Interviewer: The target is the nucleoid-associated protein YbaB from Streptomyces: MSSSLKEQQQQAIEEFKKMRQALIDARNQVRTLSATARSRDGAVEVTVGTDGSPSGLRFPNNKFKEMTGQALAASVLEAMAASRAQVASRATAIIEAAGGVGPGTASGGALDRVNLDKLLDGGSLEEVLAPRRAGGEGRV

The starting minibinder is: MSLEDEAIEMADEMYKVMKELSSSDGKNSEEVYEKAKRLLERLDRKFGSDDSPLARILRRMKKPFKKVLRSFKKSFQ

Co-folded model of the target and the binder:
Amino acid sequence: MSSSLKEQQQQAIEEFKKMRQALIDARNQVRTLSATARSRDGAVEVTVGTDGSPSGLRFPNNKFKEMTGQALAASVLEAMAASRAQVASRATAIIEAAGGVGPGTASGGALDRVNLDKLLDGGSLEEVLAPRRAGGEGRV
Amino acid sequence: MSLEDEAIEMADEMYKVMKELSSSDGKNSEEVYEKAKRLLERLDRKFGSDDSPLARILRRMKKPFKKVLRSFKKSFQ
Repeated sequence: MSSSLKEQQQQAIEEFKKMRQALIDARNQVRTLSATARSRDGAVEVTVGTDGSPSGLRFPNNKFKEMTGQALAASVLEAMAASRAQVASRATAIIEAAGGVGPGTASGGALDRVNLDKLLDGGSLEEVLAPRRAGGEGRV
Repeated sequence: MSLEDEAIEMADEMYKVMKELSSSDGKNSEEVYEKAKRLLERLDRKFGSDDSPLARILRRMKKPFKKVLRSFKKSFQ
């Protein structure tokens, strides 16, 4: 049963299918995202979807009644920016999770492209570590 | 066309080529192989320097794609 080439080929096709499906699922999850954020003073709450368009704005308390129009406008803009940032952050997290990065490895963002490519290419752990000895002591 | 839609379209195209590679028994081998290489070149051109999370995932999908391509090439010599 040394179907080594056939078995390797089938394993790679199955791996690709899983990654493709995860990509599609992540895009579908992102499409339905919305986020609600409140201005720092608590006066205004804005909800946006993934296209950045506001879908809701509300005053969760009565603070707006004691604000100048200028202060209120600033709070609206702040809440809008915050909700947009939150949608973007959540969308990024969903897509990165779909890429197969383990939930417990979120700390290695900048290194991922180089070392991850070598690991995914079937590179050995020795090959991944060769250019850097970051594993040494002083690990933080 | 959003970059996200393009990434998914690229992944769909890669999957189709992988199936062609896996089902070919050598008759169209040069044509399918060149098709696969051109697809990889297009992927690198469009998404090679893109920092978007979808582009990162798509670039990681190159690995299983290349495994199939290598397996296909070995079947010729």

How does it sit?

Designer: Its first and third helices lie against a largely helical surface. Binder I8, M14, Y15, M18 and M61 cover the target's stretch from I13 to R27, while P53, L54 and I57 gather around target I95. Binder D5, D12 and R56 form salt bridges with target R27, R20 and E96, respectively. Nothing here is measured: all structures and effects on binding are a model's predictions.

Interviewer: In the binder's second helix, A36 has no lasting contact with the target. What does A36G do?

Designer: It is predicted to be neutral. Glycine makes no contact either, and although binder F65 now meets target F16, the starting design remains the parent sequence.

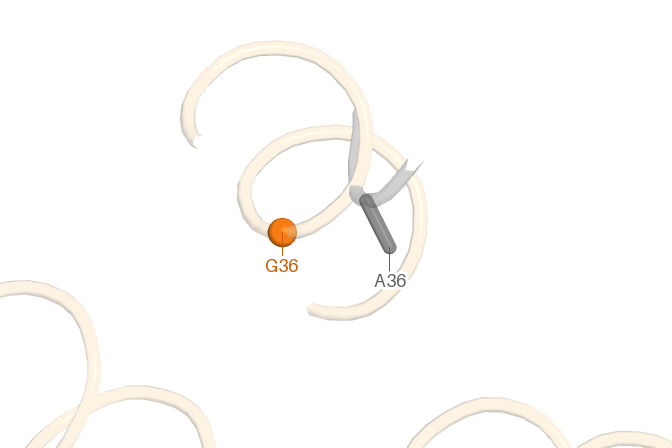
The A36G site, with no target residue in range; close-ups show old side chains in gray, new ones in orange and target residues in blue. Only one of the repeated predictions is pictured each time, with dashes for its possible hydrogen bonds; the text goes by what most predictions agree on, which may be fewer bonds.

Interviewer: S22, in the first helix, rests against target Q9. What about S22K?

Designer: That ranks about level with the parent sequence. The binder repositions, and the longer lysine hydrogen-bonds to target Q10 and touches I13, apparently an even trade for the Q9 contact.

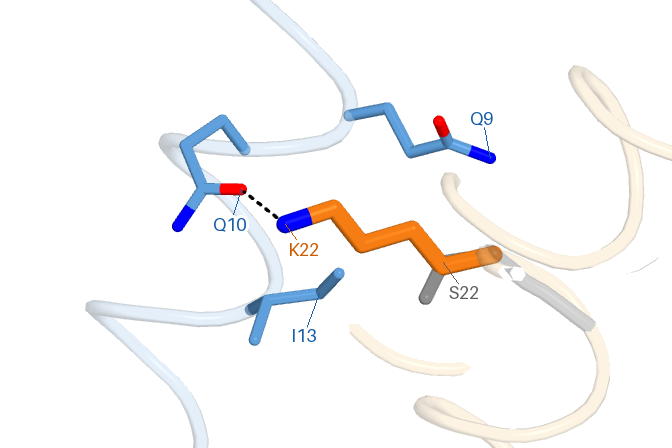
S22K with target Q9, Q10 and I13, the old binder overlaid on the new pose.

Interviewer: And D12E, which lengthens the acid paired with target R20?

Designer: The swap is predicted to be neutral. Glutamate only grazes target R20 and I24, and the salt bridge disappears, suggesting that the interface depends little on it.

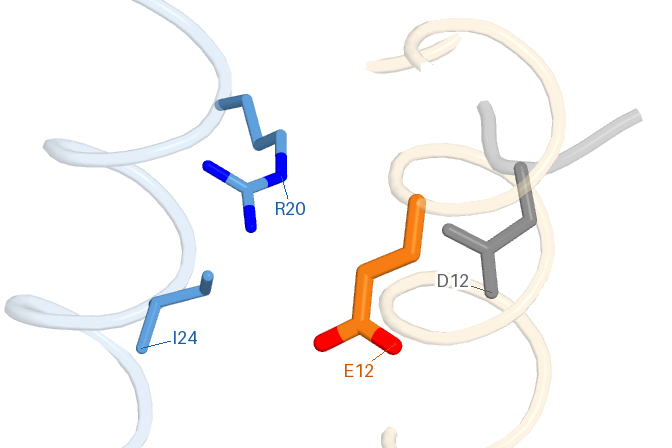
D12E beside target R20 and I24.

Interviewer: Further along that helix, M18 lies against target I13 and F16. How does M18I fare?

Designer: It ranks no higher or lower. Isoleucine keeps both contacts in an adjusted pose, and binder V68 moves from target Q9 to A12 and I13. A branched hydrophobic residue seems to serve as well as a flexible one.

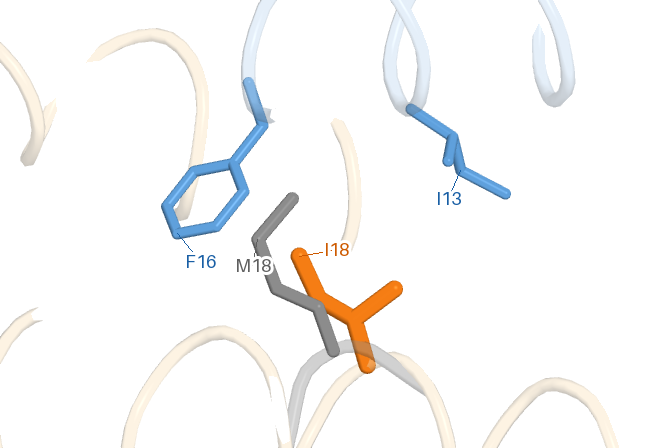
M18I with target I13 and F16, the old binder overlaid on the new pose.

Interviewer: What if M18Q puts an amide against those same two residues?

Designer: That design ranks far lower, and the model cannot place the binder reliably, so there are no contacts to interpret. Glutamine is near methionine in size but polar. Since isoleucine is tolerated, hydrophobic character is probably what this patch requires.

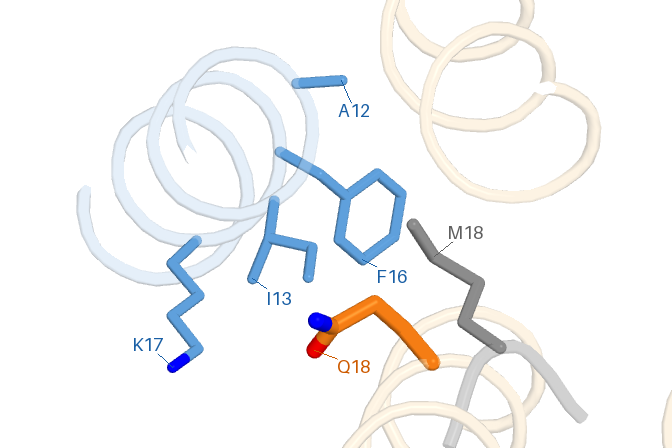
M18Q with target A12, I13, F16 and K17.

Interviewer: In the third helix, I57 touches target L23, I95, A98 and G99. What happens with I57L?

Designer: The predicted effect is neutral. Leucine keeps L23 and G99 but loses the other two, while binder R60 picks up target V101. The site appears to accept either hydrophobic shape.

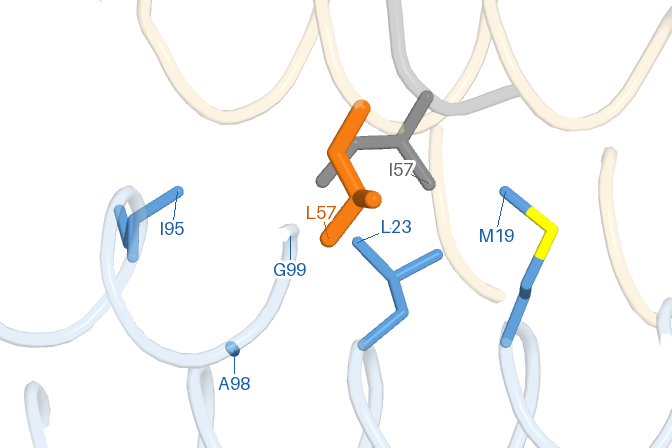
I57L among target M19, L23, I95, A98 and G99.

Interviewer: A11, in the first helix, just brushes target F16, R20 and L23. What comes of A11W?

Designer: It is predicted to be deleterious. Tryptophan presses against all three, but the binder moves. Despite some new contacts elsewhere, binder M61 loses target R20, and P64 loses target A12 and E15. The ring probably needs more room than this spot offers.

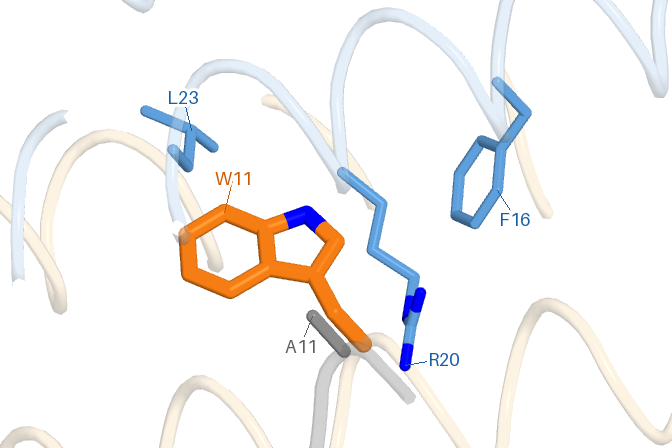
A11W with target F16, R20 and L23, the old binder overlaid on the new pose.

Interviewer: R56M replaces the third-helix arginine that pairs with target E96. Where does it rank?

Designer: About where the parent sequence does. Methionine cannot form the salt bridge and only skims target V101, so this charge pair also looks dispensable.

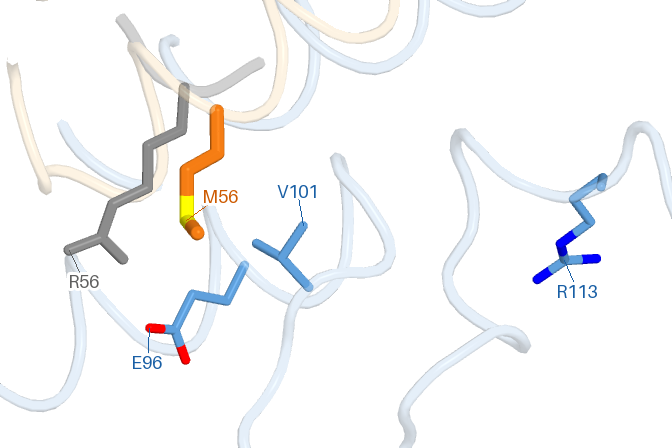
R56M near target E96, V101 and R113.

Interviewer: In the first helix, I8 nestles against target L23, I24 and R27. What does I8V do?

Designer: It is predicted to be beneficial, and this design becomes the parent sequence. Valine keeps all three contacts with one carbon fewer. Binder E4 gains target I95, while L54 loses target L23. The smaller hydrophobic group may let the helix seat more comfortably, though the contacts alone don't establish that.

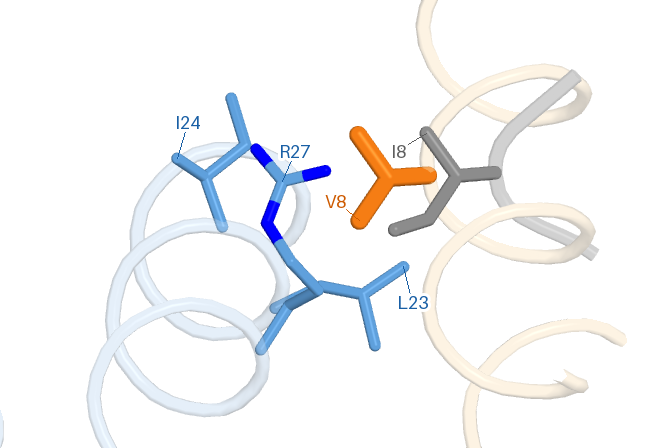
I8V against target L23, I24 and R27.

Interviewer: R59, in the third helix, makes no consistent contact with the target. How about R59K?

Designer: The ranking is essentially unchanged. Lysine keeps the positive charge and likewise stays clear of the target.

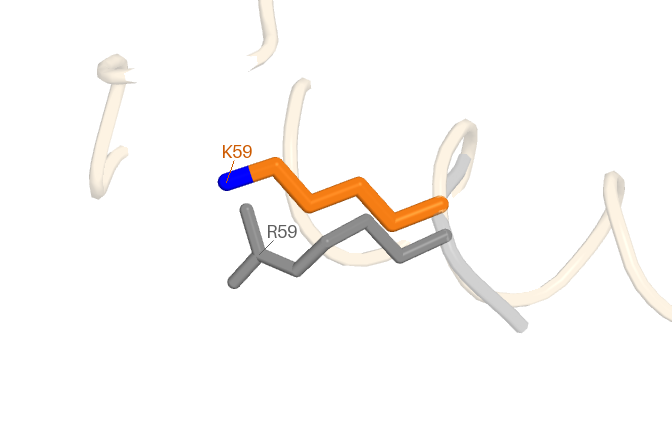
The R59K site, with no target residue close enough to draw.

Interviewer: And L21M, where the first-helix leucine only grazes target Q9?

Designer: Also predicted to be neutral. Methionine finds no lasting partner, and the faint Q9 contact presumably contributes little.

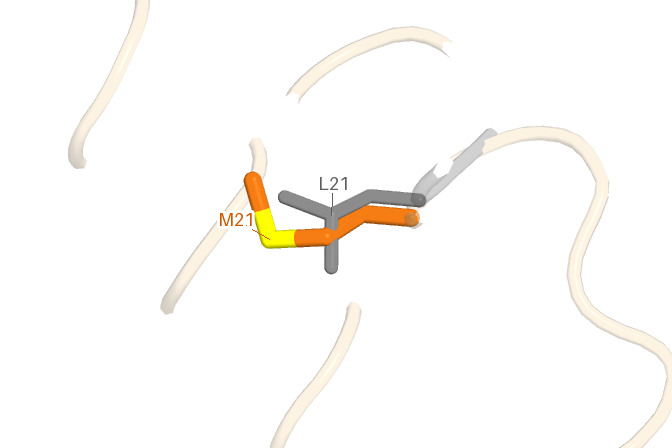
The L21M site, with no target residue in range.

Interviewer: V8 sits against target L23, I24 and R27. What follows from V8D?

Designer: It ranks far lower. Aspartate forms a salt bridge with R27 but gives up L23 and I24, and binder E4 loses target I95. The new charge pair probably cannot repay the cost of stripping water from an acid beside hydrophobic residues, which isoleucine and valine both cover.

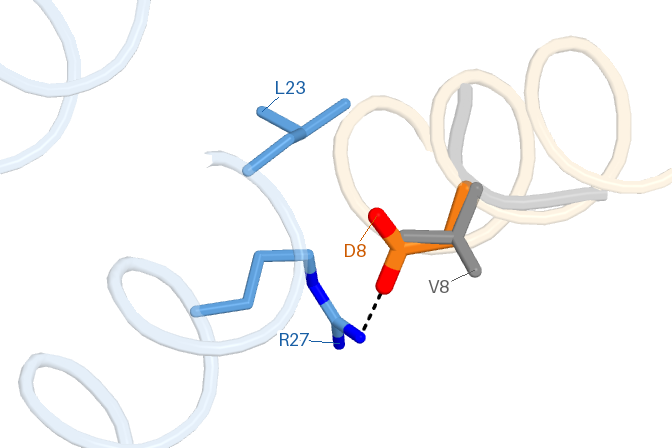
V8D with target L23 and R27, the old binder overlaid on the new pose.

Interviewer: P64 lies within the third helix, touching target A12, E15 and F16. What about P64L?

Designer: This design ranks higher, so the parent sequence now carries I8V/P64L. Leucine keeps those contacts and reaches target L120. As the binder resettles, its K67 trades target A12 for L120 and V68 gains target A12 and I13, though M18 loses I13 and E4 loses I95. The benefit may come from the added hydrophobic surface, from restoring the backbone hydrogen bond that proline denies a helix, or both.

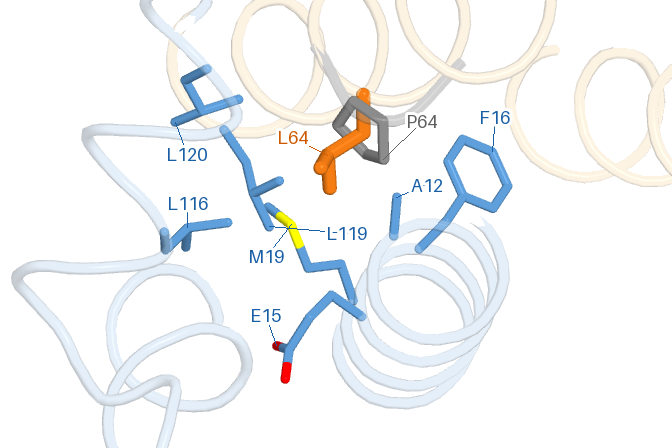
P64L with target A12, E15, F16, M19, L116, L119 and L120, the old binder overlaid on the new pose.

Interviewer: D12 still forms its salt bridge with target R20. What does D12N change?

Designer: Little, as it is predicted to be neutral. Asparagine hydrogen-bonds to R20, the binder shifts, and its K67 leaves target L120. An uncharged polar partner seems sufficient.

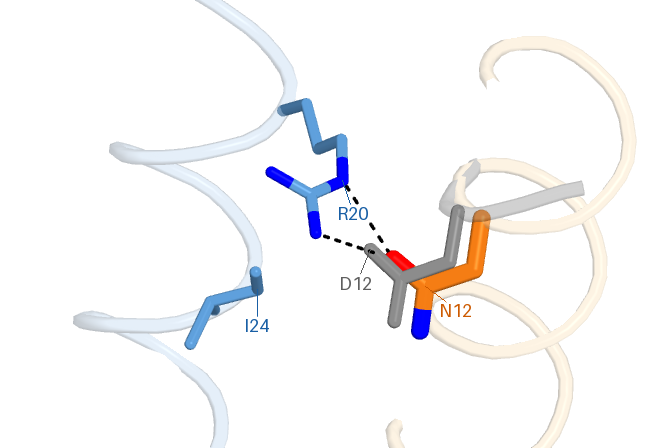
D12N beside target R20 and I24.

Interviewer: How does A11L fare, replacing the alanine that lightly touches target F16, R20 and L23?

Designer: It ranks lower. Leucine contacts F16 and R20, and the pose changes. Binder K67 gains a salt bridge with target D121, among other additions, but L54, I57 and R60 lose target I95, A98 and M19, respectively. As with tryptophan, bulk here seems to disturb the third helix's fit.

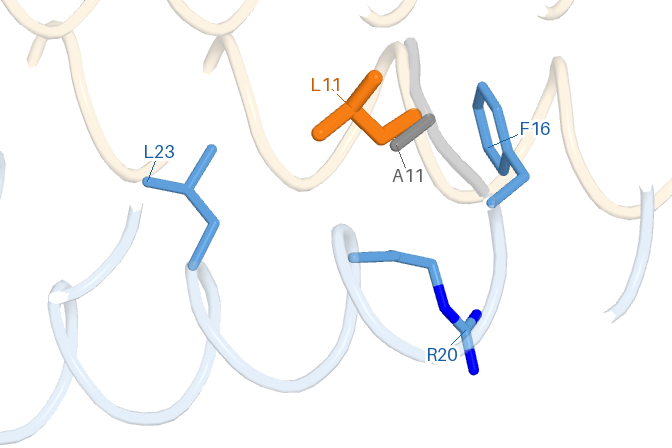
A11L against target F16, R20 and L23.

Interviewer: In the third helix, R60 leans on target M19 and hydrogen-bonds to the backbone of G99. What about R60H?

Designer: The swap is predicted to be neutral. Histidine stays against M19 in a shifted pose but drops the hydrogen bond, which suggests that bond adds little.

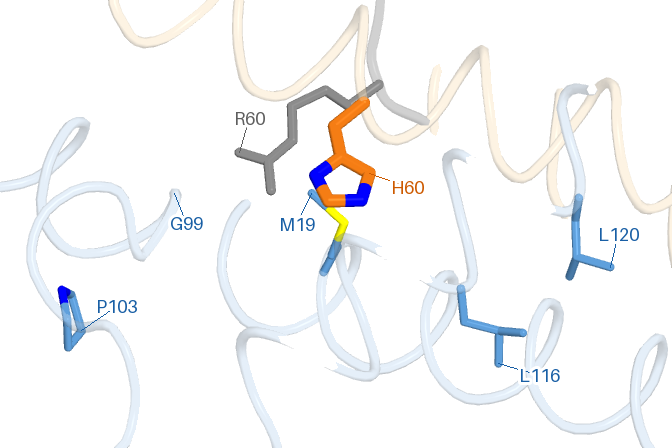
R60H with target M19, G99, P103, L116 and L120.

Interviewer: And D12Q, in place of the aspartate bridging to target R20?

Designer: It ranks alongside the parent sequence. Like asparagine, glutamine hydrogen-bonds to R20, while the binder moves and K67 loses target L120. Neither charge nor exact length appears critical here.

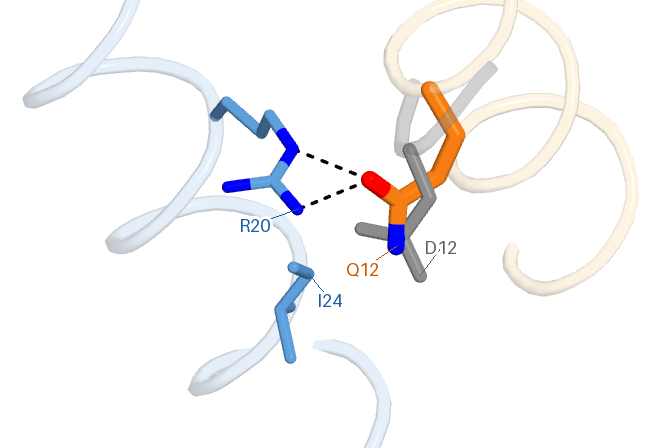
D12Q beside target R20 and I24.

Interviewer: What does R60Q do, given the arginine's contacts with target M19 and the G99 backbone?

Designer: Its predicted effect is neutral. Glutamine keeps M19 and adds target L116, without the G99 bond. All three residues at this position touch M19, perhaps the more useful contact.

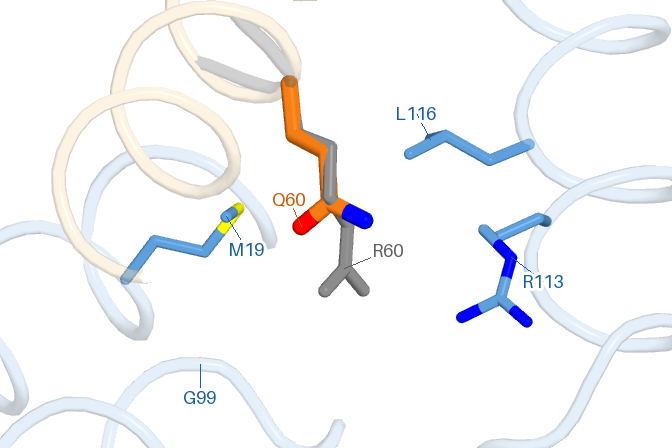
R60Q with target M19, G99, R113 and L116, the old binder overlaid on the new pose.

Interviewer: Which design comes out best overall?

Designer: I8V/P64L, which ranks far higher than the start and has a confidently predicted interface. Its sequence is: MSLEDEAVEMADEMYKVMKELSSSDGKNSEEVYEKAKRLLERLDRKFGSDDSPLARILRRMKKLFKKVLRSFKKSFQ

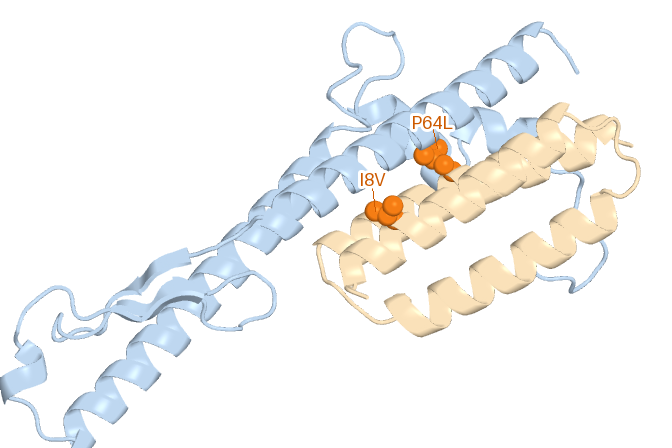
The final complex, with the target in pale blue, the binder in pale orange and the changed side chains as orange spheres.

Interviewer: So what does this target want from a binder?

Designer: The predictions favor well-fitted hydrophobic side chains. At binder position 8, valine suits target L23, I24 and R27 better than isoleucine. Position 18 takes methionine or isoleucine beside target F16, and position 57 takes isoleucine or leucine near target G99. At 64, leucine is favored over proline and links the F16 patch to target L120. Binder M14, Y15 and M61 also surround F16, and D5 pairs with target R27 and R31, although no swap tests them.

The polar contacts at 12, 56 and 60 are forgiving, and the swaps at 21, 22, 36 and 59 make little difference. The predictions argue against a charge at 8, a polar amide at 18, and bulk at 11, where alanine is preferred even though larger residues touch the target more.